The binding site on autophagy-related protein 8B posed a problem of mixed chemistry: aliphatic and aromatic side chains lay among lysines, arginines and a few acidic residues. A binder had to cover nonpolar surface without burying charged groups that lacked a partner.

Target sequence: MAKSSFKLDHTLERRQAEANRIREKYSDRIPVIVEKAERSDIPDIDKKKYLVPADLTVGQFVYVVRKRIKLSPEKAIFIFVKNTLPPTAALMSAIYEENKDEDGFLYMTYSGENTFGLL

Starting nanobody (VHH) sequence: EVQLVESGGGLVQPGGSLRLSCAASGFTFSSYTVAWFRQAPGKEREFVAESSKDWPPMYGASVVGRFTMSRDDSKNTVYLQMNSLRAEDTAVYYCAARRDGSSGNQYRYWGQGTLVTVSS

All complexes described here were modelled, and the binding outcomes were predicted from them rather than measured. Numbering is sequential along each chain and follows no antibody scheme. Each candidate was made from, and compared with, the best design up to that point, called the parent sequence.

## Candidate 1: P56L/Y59K

In the binder's CDR2, P56 rested against target K47 and Y50, while Y59 grazed target P53, L56 and V64. The P56L/Y59K variant was predicted to engage the target less strongly than the parent sequence did. It could not be placed reliably, so contacts offered no explanation, and neither change could be singled out.

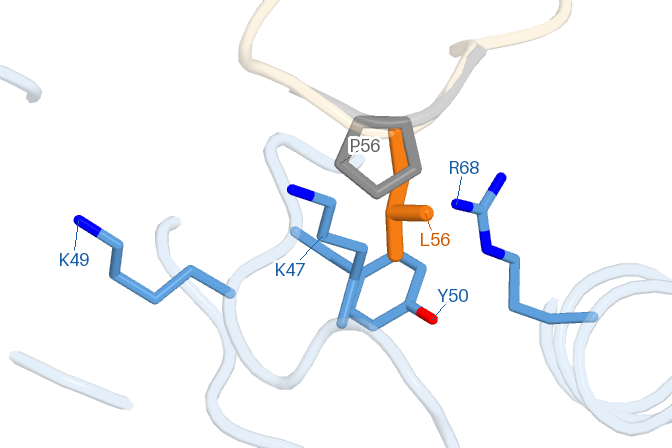
P56L laid onto the parent sequence's pose, with the old side chain in gray, the new one in orange and target K47, K49, Y50 and R68 in blue. Here and below, any dashes link polar atoms that lie close in one sampled model; some don't hold up in repeat predictions, and the text doesn't count them.

## Candidate 2: P56Q/G101Q

P56Q/G101Q replaced the same proline and a CDR3 glycine that brushed target K25 and Y26. The prediction was essentially no change from the parent sequence, which was retained. Binder Q56 hydrogen-bonded to target D46, R68 and the backbones of K47 and K49, while binder Q101 found no steady partner. Hydrogen bonds to target Q60 and D28 disappeared, possibly cancelling the gains.

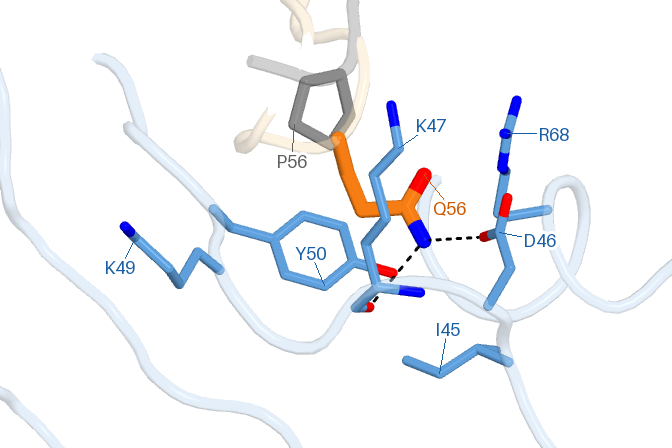
P56Q beside target D46, K47, K49, Y50 and R68.

## Candidate 3: N105G

N105G removed a CDR3 side chain that hydrogen-bonded to target D28. With this change, the binder was expected to bind less tightly, and no dependable pose emerged. The loop may have needed that polar attachment at this stage, and glycine may also have loosened it.

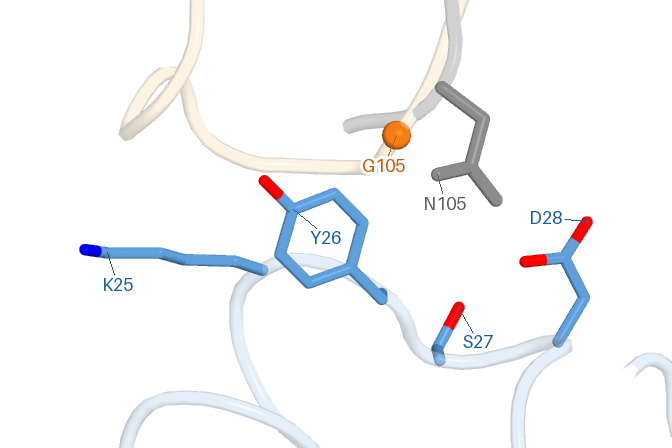
N105G near target K25, Y26, S27 and D28.

## Candidate 4: Y59F/N105G

Y59F/N105G again removed the partner of target D28 and also took the hydroxyl from binder Y59, at the edge of target P53, L56 and V64. This variant was predicted to engage less strongly than the parent sequence, and its placement was uncertain. Since N105G had been unfavorable alone, the result said little about Y59F.

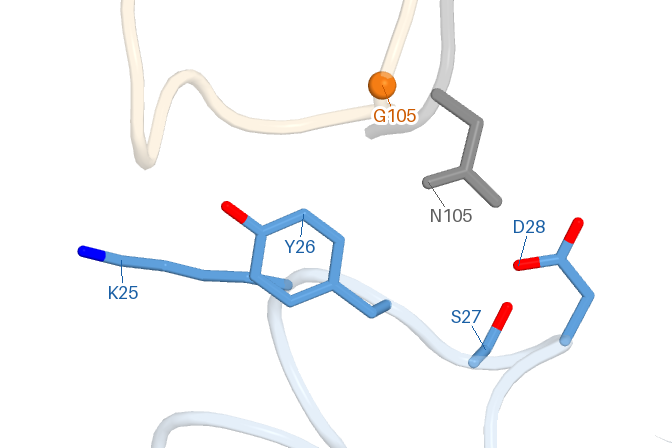
The N105G change of this pair, with target K25, Y26, S27 and D28.

## Candidate 5: G101A/N105I

G101A/N105I put nonpolar side chains in place of the glycine near target K25 and Y26 and the asparagine bonded to target D28. The computed result was a regression from the parent sequence, without a trustworthy pose. An isoleucine side chain cannot hydrogen-bond to aspartate, a plausible cause, although the pair was not separated.

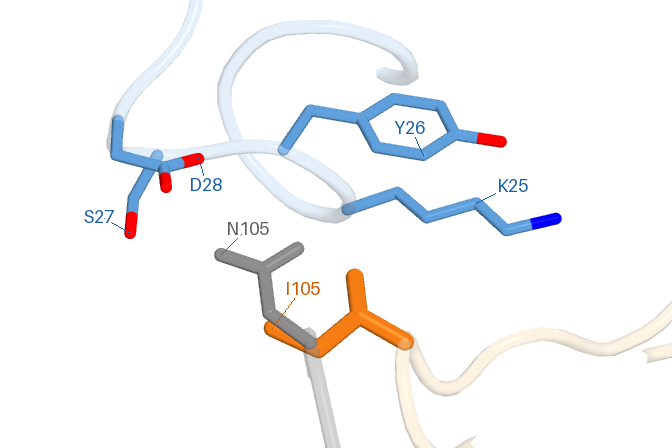
N105I near target K25, Y26, S27 and D28.

## Candidate 6: G104T

G104T added a side chain where CDR3 had only skimmed target K25. With it, the binder was predicted to bind more tightly, and this candidate became the parent sequence. Binder T104 lay against target Y26 and R29 and hydrogen-bonded to target D28, which binder N105 released. Threonine offers both a hydroxyl and a methyl group, so it probably preserved the polar link while filling space that glycine had left empty.

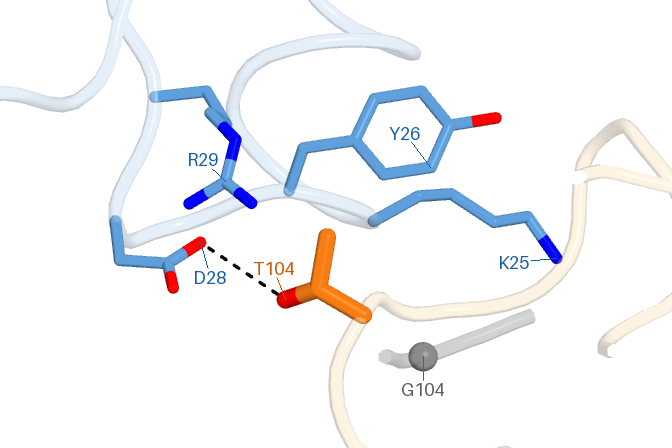
G104T with target K25, Y26, D28 and R29, the old binder laid onto the new pose.

## Candidate 7: P57E

P57E replaced a CDR2 proline in marginal contact with target V64 and R68. The variant was predicted to engage more strongly than the parent sequence did and was carried forward. Binder E57 formed a salt bridge with target R68. Pairing with that positive charge apparently outweighed the contact lost between binder M58 and target V52.

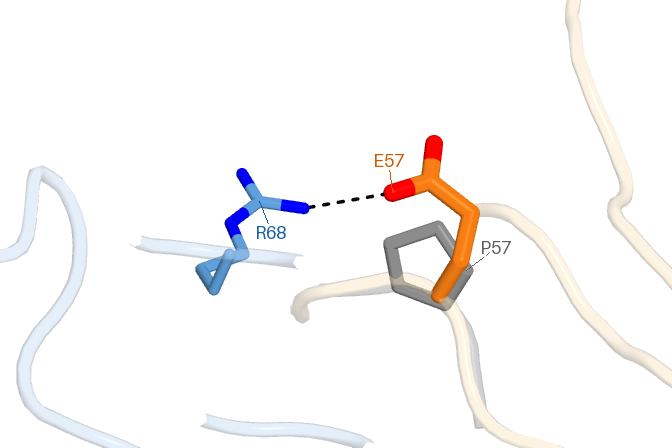
P57E beside target R68.

## Candidate 8: S102G

S102G trimmed a CDR3 serine that lightly touched target K25 and Y26. The prediction was a regression from the parent sequence. Binder G102 still grazed target K25, but neighboring binder G101 lost a backbone hydrogen bond to that lysine. A second consecutive glycine may have made the loop too flexible to hold the bond.

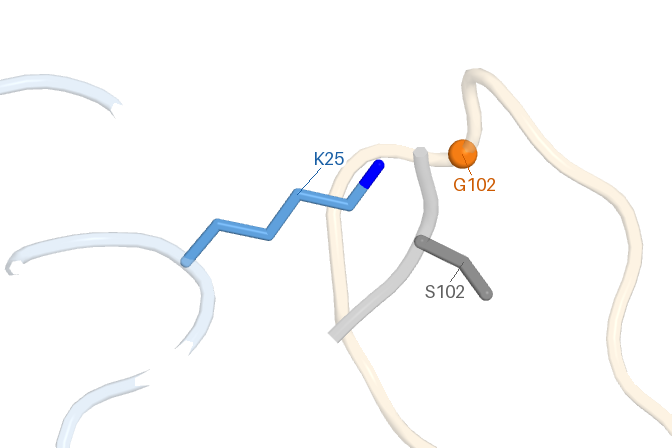
S102G beside target K25.

## Candidate 9: E57P/Y59S

E57P/Y59S restored proline in place of the glutamate paired with target R68 and shortened the tyrosine bordering target P53 and L56. With both, the binder was expected to bind less tightly. The salt bridge vanished, and new packing from binder M58 and A61 did not compensate. Given candidate 7, losing the glutamate was the likely cause, though Y59S may have contributed.

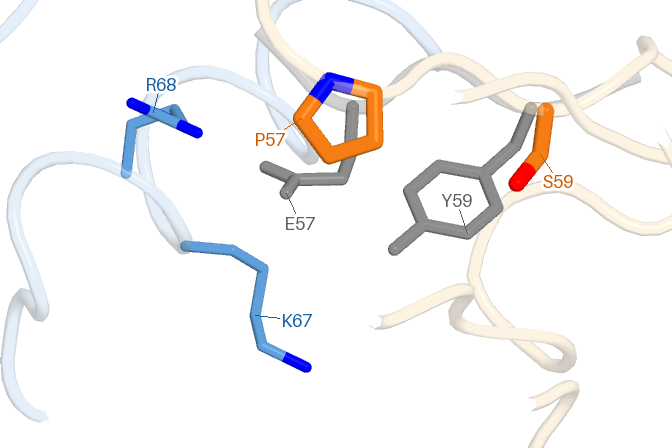
E57P/Y59S with target K67 and R68.

## Candidate 10: E50D/P56A

E50D/P56A shortened the CDR2 acid paired with target R29 and replaced the proline that now rested on target K47, Y50 and R68. The variant was predicted to engage more strongly than the parent sequence, and both changes were kept.

Binder D50 preserved the salt bridge, while A56 retained the packing and added a backbone-to-backbone hydrogen bond with K49, on a target strand. Alanine has the backbone NH that proline lacks, which probably allowed this pairing. However, binder Q56 had made the same bond without net benefit, so neither change could take sole credit. Nearby, binder S52 gained a backbone hydrogen bond to target K47, and binder M58 traded target V64 for V52 and F61.

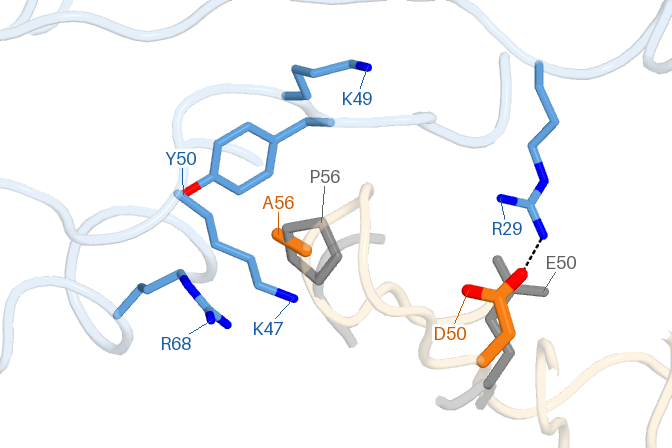
E50D/P56A with target R29, K47, K49, Y50 and R68.

## Candidate 11: S102D/N105D

S102D/N105D placed two acids in CDR3. Binder S102 had made a backbone hydrogen bond to target K25, while binder N105 bonded to that lysine's backbone and lay against target K25 and Y26. The computed outcome was about level with the parent sequence, which stayed. Binder D102 made a backbone bond to target Y26 instead, and binder D105 had no lasting contact. Negative charge near the lysine thus produced no salt bridge.

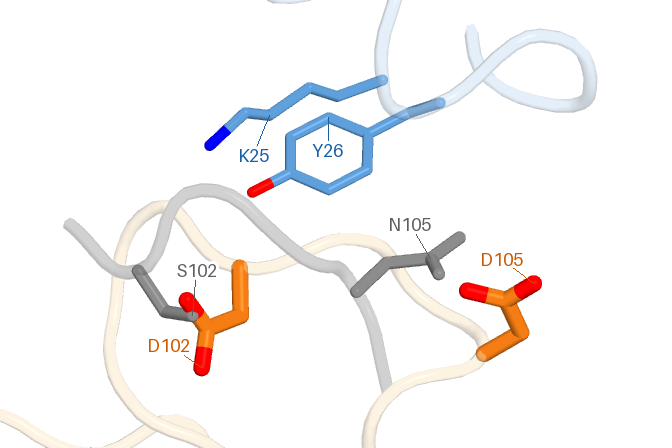
S102D/N105D near target K25 and Y26.

## Candidate 12: D50A/S102P

D50A/S102P removed the acid paired with target R29 and the serine that made a backbone bond to target K25. With these changes, the binder was predicted to bind far less tightly. Neither new residue held a steady contact. Alanine cannot form a salt bridge and proline restricts the backbone, so either or both could have caused the large drop.

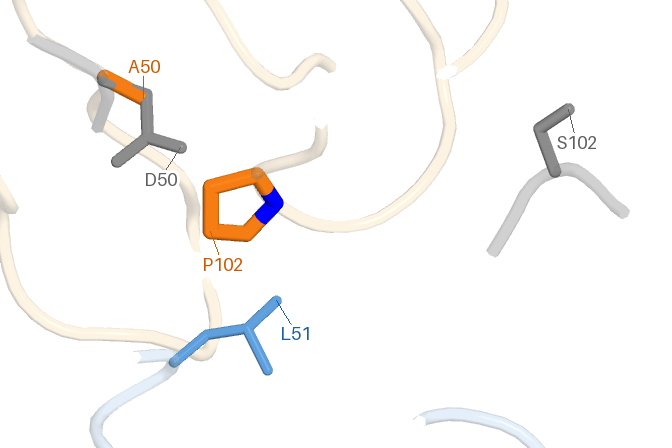
D50A/S102P with target L51, the old binder laid onto the new pose.

## Candidate 13: M58E

M58E put a charge in place of the CDR2 methionine nestled among target Y50, V52, P53 and F61. The variant was predicted to engage far less strongly than the parent sequence did, and its pose was unresolved. The likely cost was stripping water from a carboxylate on a nonpolar patch. Glutamate had suited the adjacent binder position 57, but there it faced an arginine.

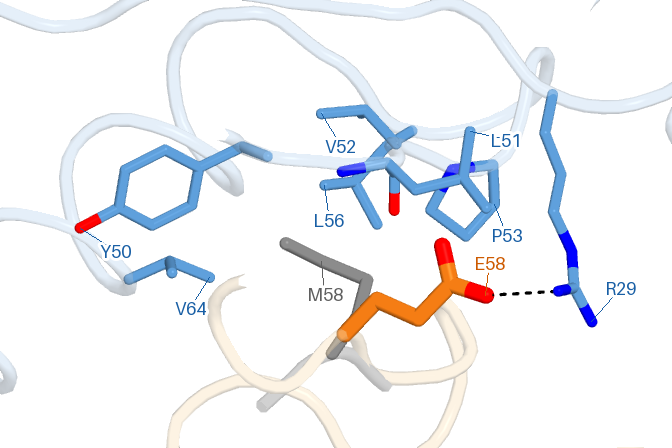
M58E with target R29, Y50, L51, V52, P53, L56 and V64.

## Candidate 14: S103T

S103T added a methyl group to a CDR3 serine that scarcely reached target K25. The prediction showed no real change from the parent sequence, so serine stayed. Threonine made the same glancing contact, suggesting that this side chain contributed little to the interface.

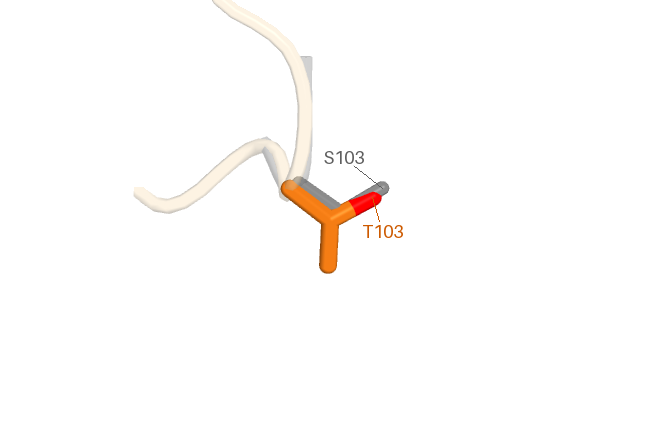
S103T, with no target residue close enough to be drawn.

## Candidate 15: N105S

N105S shortened the asparagine that lay against target K25 and Y26 and bonded to the lysine's backbone. With it, the binder was expected to bind about as tightly, and the change was not adopted. Serine kept the hydrogen bond and the contact with target Y26. Binder position 105 may have become more tolerant after G104T, which would also fit candidate 11.

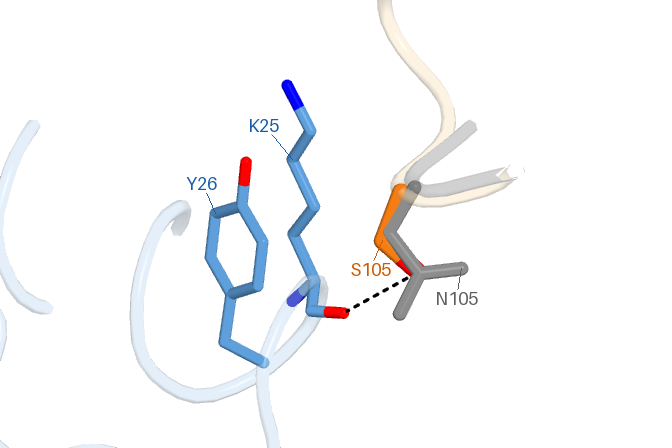
N105S beside target K25 and Y26.

## Candidate 16: G101L

G101L put a bulky side chain on a CDR3 glycine at the fringe of target K25. The variant was predicted to engage about as strongly as the parent sequence and was set aside. Leucine made no persistent contact, so its nonpolar surface probably went unused.

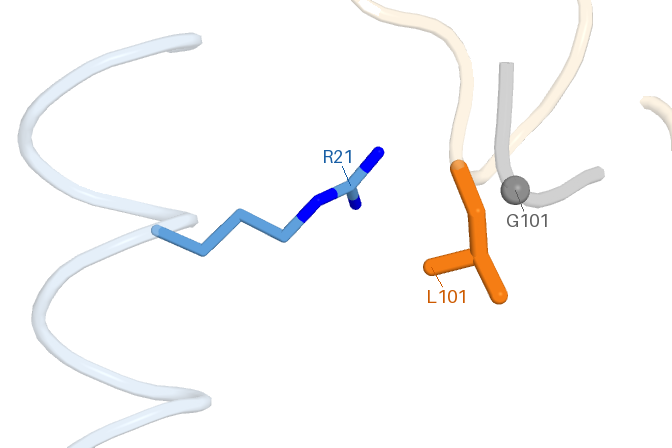
G101L near target R21.

## Candidate 17: K53R/R98F

K53R/R98F altered both loops. Binder K53 made a backbone hydrogen bond to target K47, while binder R98 leaned on and hydrogen-bonded to target Y26, close to the like charge of target K25. The computed result was no appreciable change, and the parent sequence stood. Binder R53 kept the backbone bond, and binder F98 settled against target K25. Relief of repulsion may have been offset by losing the contacts with target Y26.

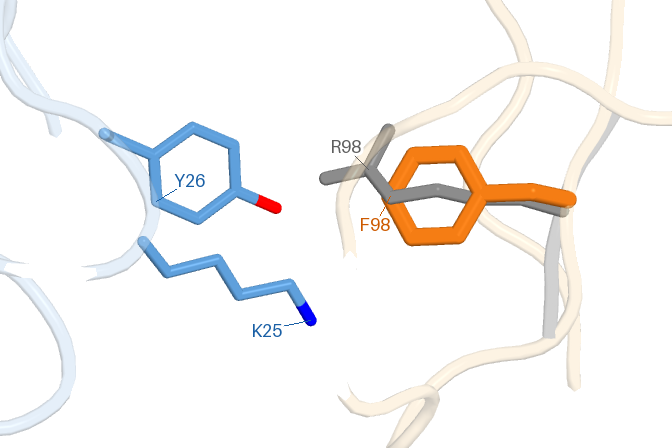
R98F beside target K25 and Y26.

## Candidate 18: R98Q/G101S

R98Q/G101S replaced that same arginine, bonded to target Y26 and close to target K25, along with the glycine that brushed the lysine. With this pair, the binder was predicted to bind more tightly, and both changes were kept.

Binder Q98 hydrogen-bonded to target K25 and Y26, whereas binder S101 had no steady partner. Binder R99 and D100 gained backbone bonds to target K25, and binder W55 reached target F105. Neutral glutamine plausibly removed the repulsion while preserving hydrogen bonding, though serine may also have helped shape the loop.

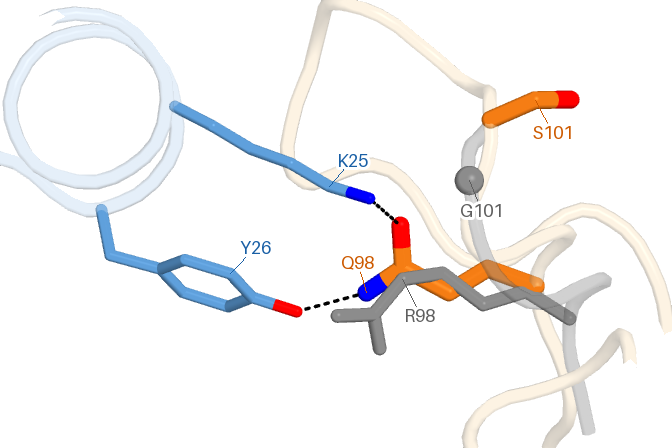
R98Q/G101S with target K25 and Y26.

## The resulting design

Candidate 18 was the best overall. It carried E50D/P56A/P57E/R98Q/G101S/G104T and was predicted to bind far better than the starting nanobody, with a confidently modelled interface.

Final sequence: EVQLVESGGGLVQPGGSLRLSCAASGFTFSSYTVAWFRQAPGKEREFVADSSKDWAEMYGASVVGRFTMSRDDSKNTVYLQMNSLRAEDTAVYYCAAQRDSSSTNQYRYWGQGTLVTVSS

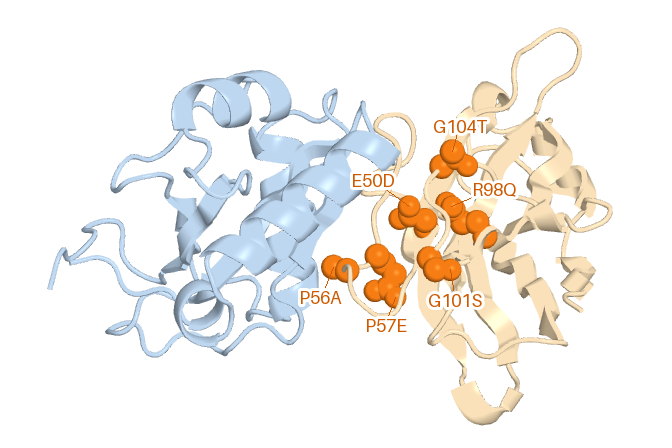
The whole final complex, with the target in pale blue, the binder in pale orange and side chains that differ from the start as orange spheres.

## What the predictions favored

The predictions favored a nonpolar CDR2 core flanked by acids. Binder W55, which was never varied, covered target I22, P31, K49, Y50, L51 and F105, while binder M58 covered target Y50, V52, P53 and F61. Acids at binder positions 50 and 57 paired with target R29 and R68, and a small residue with a free backbone NH at 56 fitted along the target strand.

In CDR3, the favored side chains were neutral and polar: glutamine at 98, serine at 102 and asparagine or serine at 105, gathered around target K25 and Y26. Threonine was preferred to glycine at binder position 104, although its initial contacts were not evident in the final model. Added bulk at 101 or 103 brought no predicted gain.

The clearest thing to avoid was an acid at binder position 58, along with the combination of alanine at 50 and proline at 102. The predictions also disfavored glycine at 102 and, in the starting loop, at 105, and suggested that a neutral hydrogen-bonding group suited the space beside target K25 better than a positive charge.